# Nanobody substitutions at the surface of NirD

The target is NirD, the small subunit of nitrite reductase, from Alteromonadales. The site combines strands and loops, with hydrophobic residues such as I98 and P114 alongside charged ones such as D99, R101 and E106. Nothing here is measured in the laboratory; all structures and binding effects are computational predictions.

Target sequence: MTTLAYADEQLSTATQSQRWVDICRQDQLIEDTGVAALLENGKQVAIFQLALKAQQIYAVSNFDPIGQANVLYRGIVGCVNSEPVVASPLFKQPFSLIDGRCVTDESISISVYPTRINDGKVQLLISD

Starting nanobody (112 residues): EVQLVESGGGLVQAGGSLRLSCVASGISISGSVLAWYRQPPGNERDWVATINLGVPTYADSVKGRFTVSRDNAKNTLYLQMNSLEPEDTATYYCWDNKHKIWGQGTLVTVSS

In silico complex, binder last:
């Protein structure tokens, strides 16, 4: 059985563009280490599972808009004032894993994706 | 003209409840990632809760006690705060990540 990624078309059409998509199995995540994945629309996401947040899973854009590269999955995770963050490996700017804002420069932000586990699979909520 | 205005703060005894509102004007909150933060007296601003595409996330210190919600038709973000503790005393701010704006804050004081 080889299933890389597929769209879950069971989302309500009332939201028109929102759908939960399978991205990987939960057992493919490495605690406190990012995993990069590619969405069907070509965007890269970085997925983190944080031990200090009771194994909560977070998904954000892999693109560091300050460093101009797809590197955030290699970032160091932590917390700033109770907010989980990832620090870019390039210039150490912390991005919120919750809302995507750069904590040190709120004019800059990255995309964030709600996550859930469904039947052992990590799903991201995608808005078209 | 563009602003977020919080309301619903006040003095409450420990164990009590409050509901905060954040009404946006000049912008639509539809599609925004919205959050609540709080600033305890003499301390830095702490994250409290976020709602993204209808999916809420909470800081560990408020899980199970606070509920964030939104009503796009009323252009309003809510925070239901139950089982309040003195450590919840702070000025509470709402944040719209899409539009990069903060509200002015509403003070919540929890007395023992």
């Amino acid at each position: 059985m080889t299933t890389l990624a597929y769209a879950d078309e069971q989302l309500s059409t009332a939201t028109q563009s929102q759908r939960w998509v399978d991205i990987c199995r939960q057992d493919q995540l490495i605690e406190d280490t990012g995993v990069a994945a590619l969405l069907e629309n070509g965007k890269q996401v970085a997925i983190f599972q944080l031990a200090l947040k009771a194994q909560q899973i977070y998904a954000v854009s892999n693109f560091d808009p300050i460093g101009q590269a797809n590197v955030l999955y290699r970032g160091i995770v932590g917390c700033v004032n109770s907010e989980p963050v990832v620090a870019s490996p390039l210039f150490k700017q912390p991005f919120s894993l919750i809302d995507g804002r750069c904590v040190t420069d709120e004019s800059i932000s990255i995309s964030v994706y709600p996550t859930r586990i469904n039947d052992g699979k990590v799903q991201l909520l995608i808005s078209d | 003209e563009v602003q977020l205005v919080e309301s619903g703060g006040g003095l409450v005894q420990a164990g009590g409840s409050l509901r905060l509102s954040c009404v946006a004007s000049g912008i639509s909150i539809s599609g925004s990632v919205l959050a609540w933060y709080r600033q305890p007296p003499g301390n830095e601003r702490d994250w409290v809760a976020t709602i993204n595409l209808g999916v809420p996330t909470y800081a560990d210190s408020v899980k199970g006690r606070f509920t964030v919600s939104r009503d796009n038709a009323k252009n309003t973000l809510y925070l239901q705060m139950n089982s309040l503790e003195p450590e919840d005393t702070a000025t509470y701010y709402c944040w719209d990540n899409k539009h990069k704006i903060w509200g002015q804050g509403t003070l919540v004081t929890v007395s023992s």

Each chain is numbered sequentially, without an antibody numbering scheme. All substitutions are in the binder.

## CDR2 and CDR3 around target P114 and D99

The first mutant changes N to Q at position 52 and V to G at position 55. Both original CDR2 residues rest on target P114, and V55 also meets target W20. It scores far below the starting design and has no reliable binding pose. Lengthening one side chain and removing the other may spoil the fit around the proline.

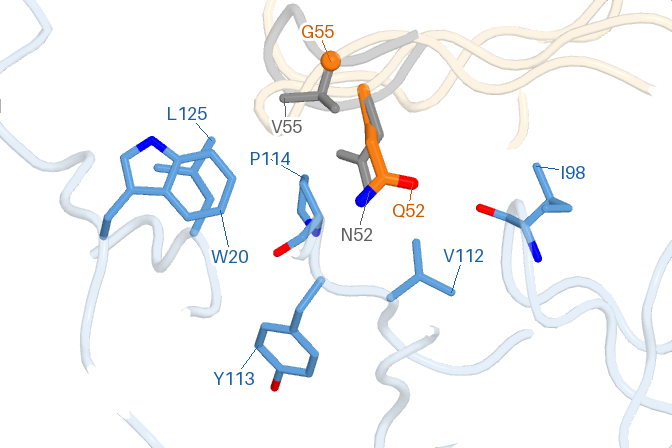
N to Q at 52 and V to G at 55, overlaid on the earlier pose near target W20 and P114, with old side chains gray, new ones orange and target residues blue. The close-ups each come from a single predicted structure, whose polar contacts are dashed; the text counts only contacts that most of the models share.

The next combines V to L at position 33 with N to R at position 97, in CDR1 and CDR3. Both old residues touch target D99, and N97 hydrogen-bonds to its backbone. The score is about the same, so the starting design stays. L33 adds target V112, and R97 reaches target S109 and the backbone of I110, but losses elsewhere, including binder K100's bond to S109, may offset this.

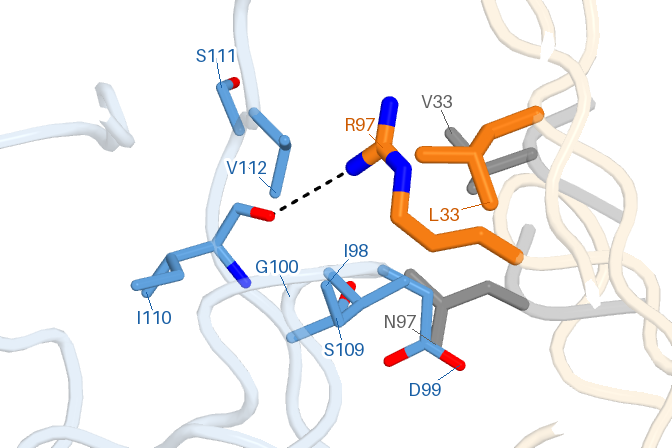
V to L at 33 and N to R at 97, with target D99, S109, I110 and V112.

N to D at position 52 is paired with L to R at position 53. Both old residues contact target P114, and L53 also lies against L125 and S127. By the model, binding is far less likely, and no dependable pose emerges. Charges probably suit this largely nonpolar patch poorly.

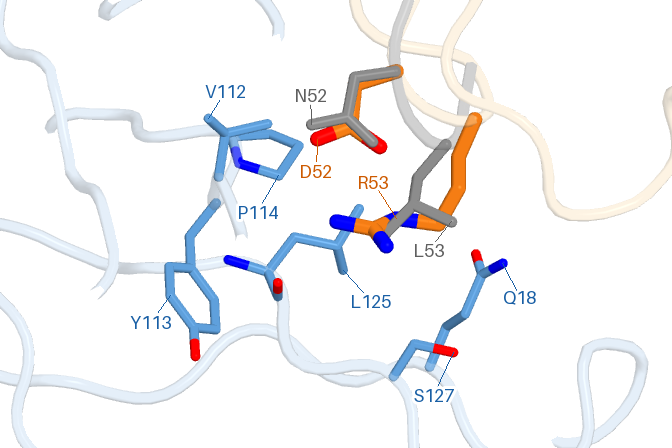
N to D at 52 and L to R at 53, overlaid on the earlier pose near target P114 and L125.

In CDR3, N to W at position 97 and K to V at position 100 replace residues that hydrogen-bond to target D99 and S109, respectively. The mutant scores far below the starting design and cannot be placed with confidence. Tryptophan may crowd the loop, and valine lacks lysine's polar tip, but their effects cannot be separated.

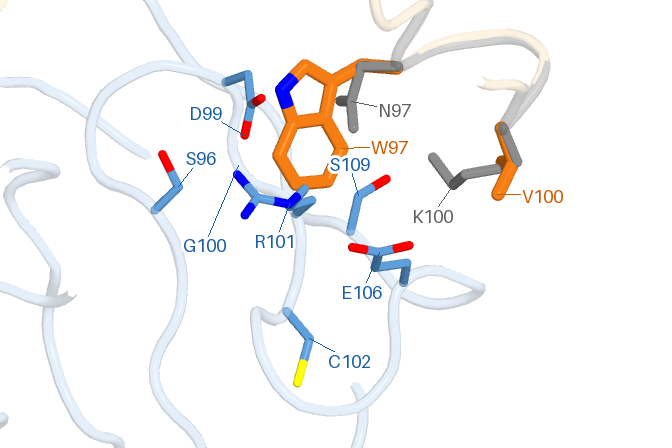
N to W at 97 and K to V at 100, overlaid on the earlier pose near target D99, R101 and S109.

Another mutant carries L to Y at position 53 and K to H at position 100, altering the contacts with target P114, L125 and S127 and with S107 and S109. It is far less likely to bind, by the model, and its placement is uncertain. One possibility is that tyrosine is too bulky for the leucine's place.

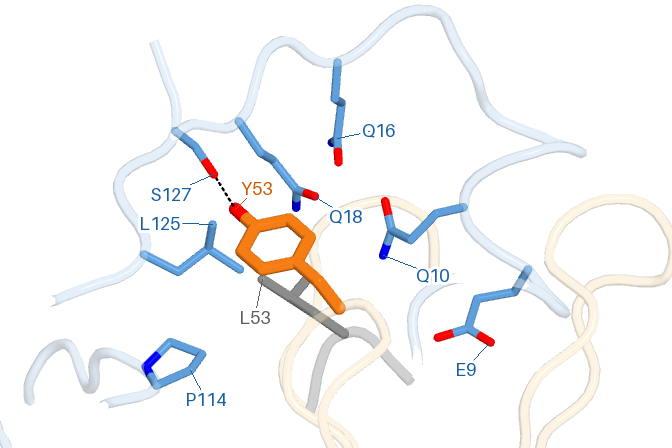
L to Y at 53, with target Q18, P114, L125 and S127.

## The surroundings of target I98 and the edge of the interface

T to R at position 57 accompanies N to L at position 97. In CDR2, T57 leans on target I98, while N97 bonds to the D99 backbone. This mutant scores far above the start and becomes the best design so far. R57 hydrogen-bonds to target Q56, T115 and the backbone of I57, and lies against Y58. L97 gives up the backbone bond but rests on target D99, R101 and S109. Arginine's reach to polar partners is a plausible source of the gain, though leucine may contribute.

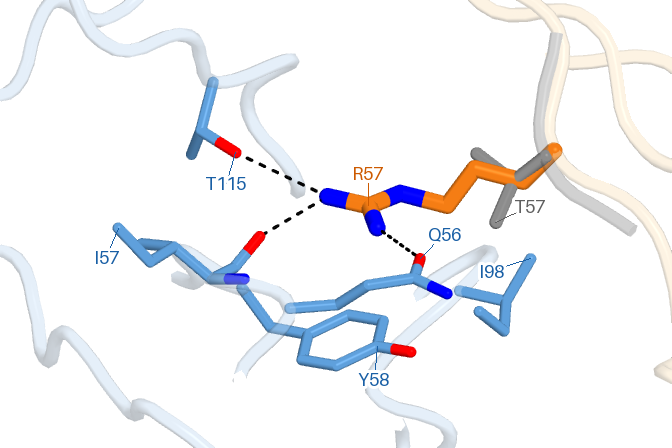
T to R at 57, with target Q56, I57, Y58 and T115.

S to G at position 28, in CDR1, and G to D at position 54, in CDR2, replace residues with no stable target contact. The model makes this mutant more likely to bind, and both substitutions are kept. Neither new residue engages the target. In the binder framework, D46 now touches target N81 and hydrogen-bonds to S82, while E44 loses its bond to N81. Local contacts do not explain the gain, which may be indirect.

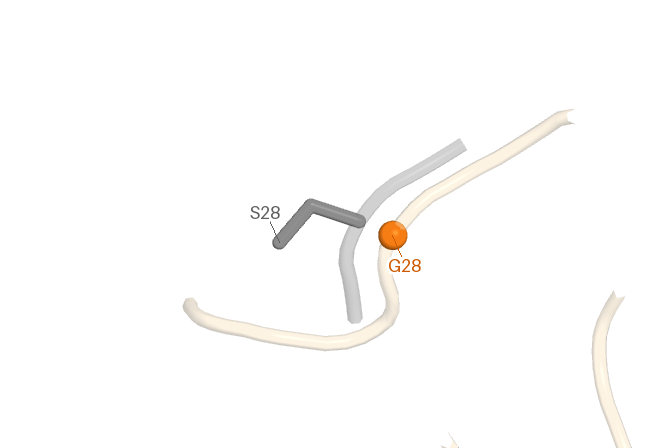
S to G at 28, with no target residue close enough to draw.

## The P114 patch and the loop from target D99 to I110

L to S at position 53 comes with L to R at position 97. L53 covers target Q18, P114, L125 and S127, and L97 meets D99, R101 and S109. The score falls far below that of the best design so far, with no trustworthy pose. Since R97 was tolerated earlier, losing leucine's nonpolar bulk at 53 is the likelier cause.

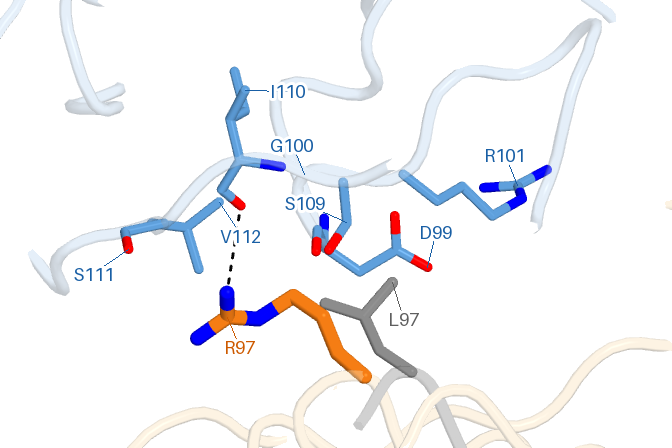
L to R at 97, with target D99, R101, S109 and I110.

R to P at position 57 and W to D at position 95 replace the arginine bonded to target Q56, I57 and T115 and the CDR3 tryptophan that rests on R101 and bonds to D99. Predicted binding is far less likely, and the model settles on no pose. Proline cannot supply arginine's bonds, and aspartate near target D99 may be repelled.

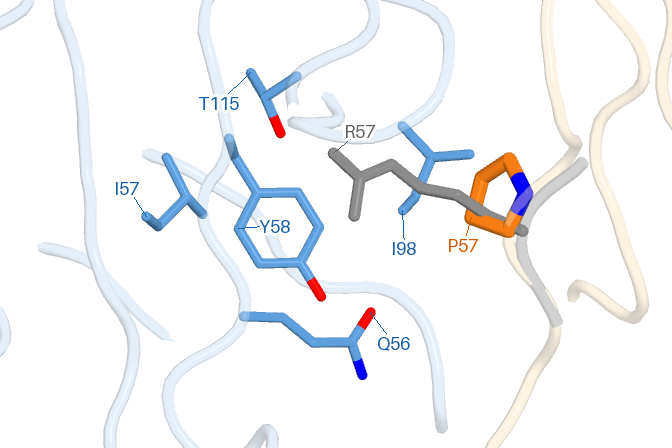
R to P at 57, overlaid on the earlier pose near target Q56, Y58 and T115.

N to T at position 52 and W to F at position 95 alter the residues against target P114 and against D99 and R101. This mutant scores far below the best design so far, without a credible pose. Phenylalanine lacks tryptophan's breadth and ring NH, and branched threonine may fit poorly; either could be responsible.

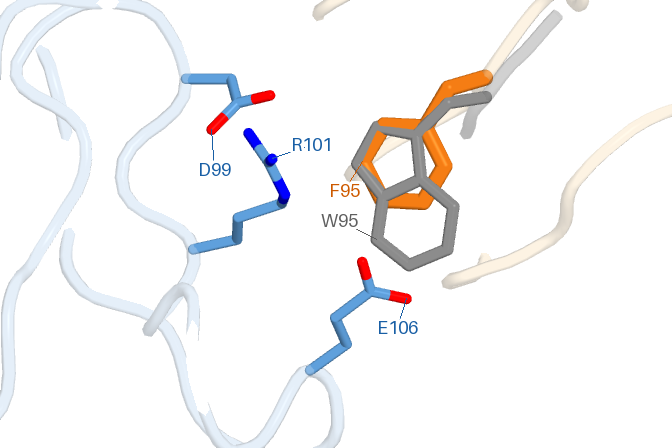
W to F at 95, with target D99, R101 and E106.

N to Q at position 52 returns, with L to I at position 97. The old residues touch target P114 and the group of D99, R101 and S109, respectively. By the model, the mutant is far less likely to bind. I97 keeps leucine's partners and Q52 adds a bond to the target V112 backbone, but binder V55 leaves target W20 and binder D46 loses its bonds to S82. The longer glutamine may be displacing the binder slightly.

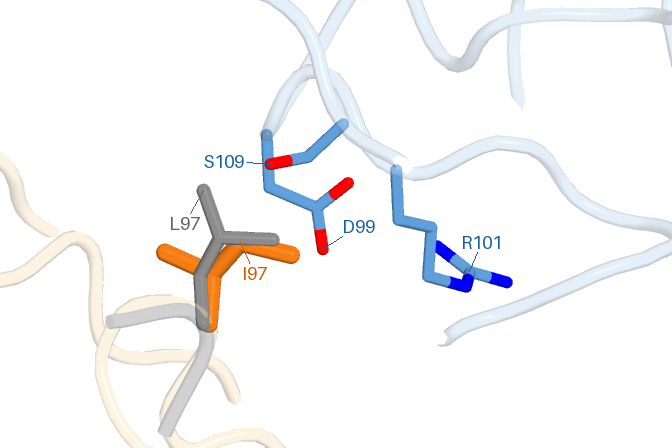
L to I at 97, with target D99, R101 and S109.

L to R at position 97 is next combined with K to D at position 98. L97 lies against target D99, R101 and S109, whereas K98 has no lasting contact. The mutant scores above the best design so far and takes its place. R97 touches target D99 and hydrogen-bonds to the backbones of D99 and I110, while D98 stays free. These bonds may help, but R97 brought no gain alongside L33, so the charge reversal at 98 or the earlier substitutions may also matter.

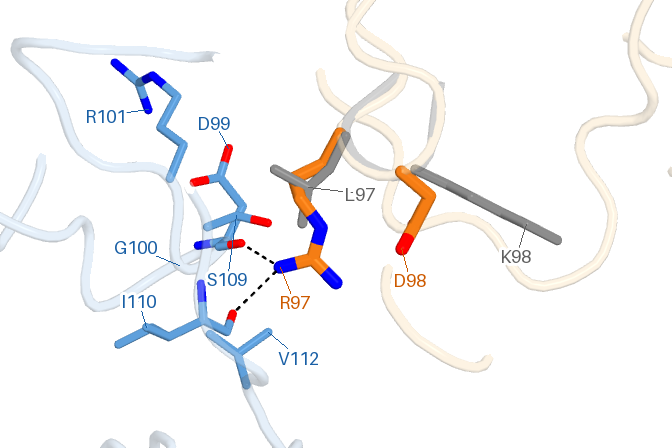
L to R at 97 and K to D at 98, with target D99, S109 and I110.

L to S at position 53 and R to F at position 97 replace the leucine on the target's P114 patch and the arginine bonded to the D99 and I110 backbones. The result scores far below the best design so far. The pose shifts: S53 holds no steady contact, F97 touches only target S109, and binder V33 and Y37 lose packing. Weakening both loops probably lets the binder slip.

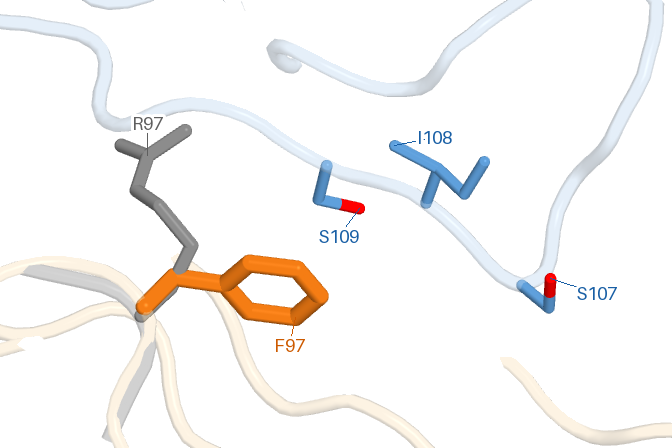
R to F at 97 near target S107, I108 and S109, with the old binder overlaid on the new pose.

## The target's Q56 strand and the S82 and S107 loops

R to L at position 57 and W to R at position 95 change the residues bonded to target Q56, I57 and T115 and resting on R101. Binding becomes far less likely, by the model. L57 touches target Q56, Y58 and I98 without hydrogen bonds, and R95 forms a salt bridge with E106. That bridge apparently cannot make up for losing the bonds at 57, the tryptophan packing and binder D46's bonds to target S82.

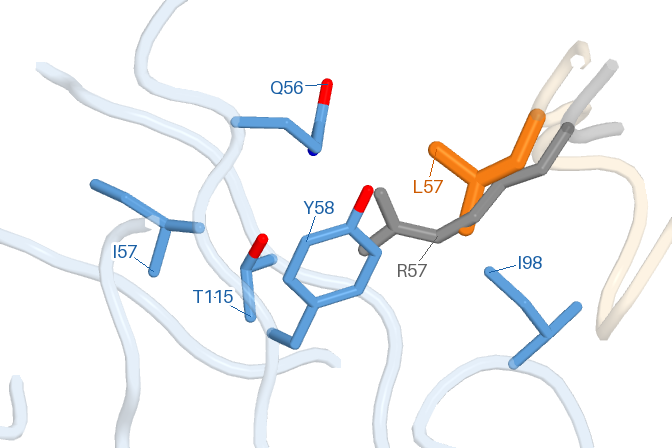
R to L at 57, with target Q56, Y58 and I98.

R to T at position 57 and D to K at position 98 restore the starting residues, replacing the arginine at the target's Q56 strand and an aspartate without steady contacts. This mutant scores far below the best design so far. T57 only grazes target I98, K98 stays free, and binder D46 loses target N81 and S82. Since K98 was present in the large earlier gain, losing arginine probably matters more.

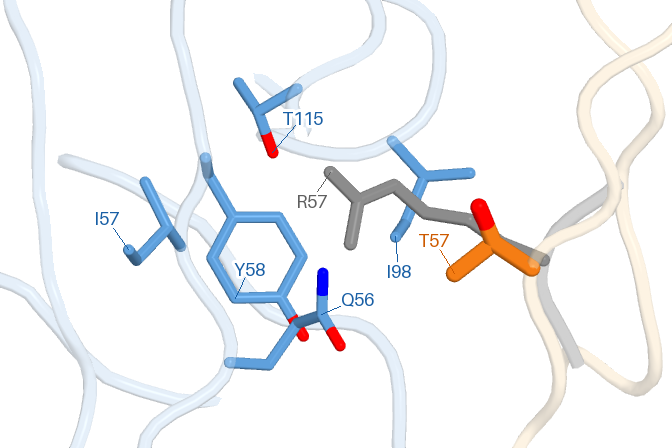
R to T at 57, with target Q56, I98 and T115.

A to Q at position 59 is paired with K to H at position 100. A59, in CDR2, just brushes target S82, while K100 touches E106 and S107 and bonds to S109. The score is essentially level, and the best design so far is retained. Q59 gains a hydrogen bond to target S82, and H100 keeps only S107, so the changes may cancel. Tolerance of H100 here suggests that Y53 was the greater problem when those two were combined.

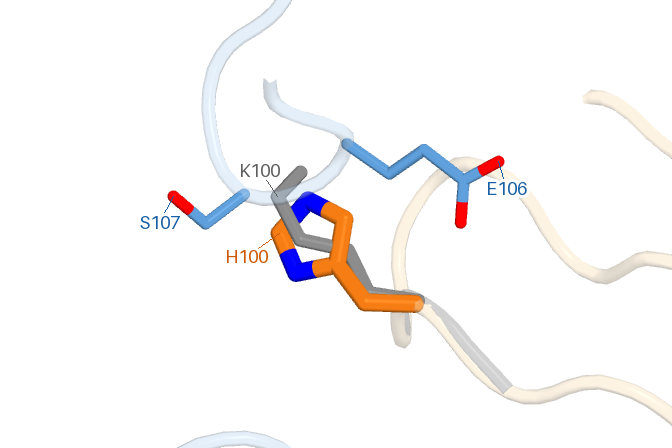
K to H at 100 near target E106 and S107, with the old binder overlaid on the new pose.

## The interface as a whole

The overall best design carries S to G at position 28, G to D at position 54, T to R at position 57, N to R at position 97 and K to D at position 98. It scores far above the start, with a confidently predicted interface.

Final sequence: EVQLVESGGGLVQAGGSLRLSCVASGIGISGSVLAWYRQPPGNERDWVATINLDVPRYADSVKGRFTVSRDNAKNTLYLQMNSLEPEDTATYYCWDRDHKIWGQGTLVTVSS

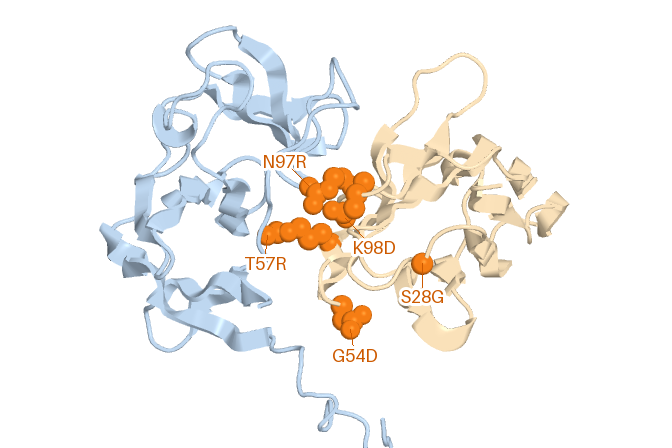
The final complex, with the target pale blue, the binder pale orange and side chains that differ from the start as orange spheres.

Although every substitution was tested in a pair, the predictions favor a consistent arrangement. Binder position 57 suits a long hydrogen-bond donor, arginine, that reaches target Q56, I57 and T115. The target's P114 patch favors compact packing from binder N52, L53 and V55. Target R101 suits the broad ring of binder W95, and arginine at 97 can bond to the target's D99 and I110 backbones, although leucine also serves there. Binder framework residues Y37, D46, W47, D60 and W102 complete the interface, while positions 59 and 100 appear more flexible.

The predictions argue against short or nonpolar residues at 57, against replacing N52 or W95, and against charged, small polar or aromatic residues at 53. Aromatic residues at 97 also appear only in low-scoring mutants, and a new hydrogen bond or salt bridge is not expected to help if it costs established contacts.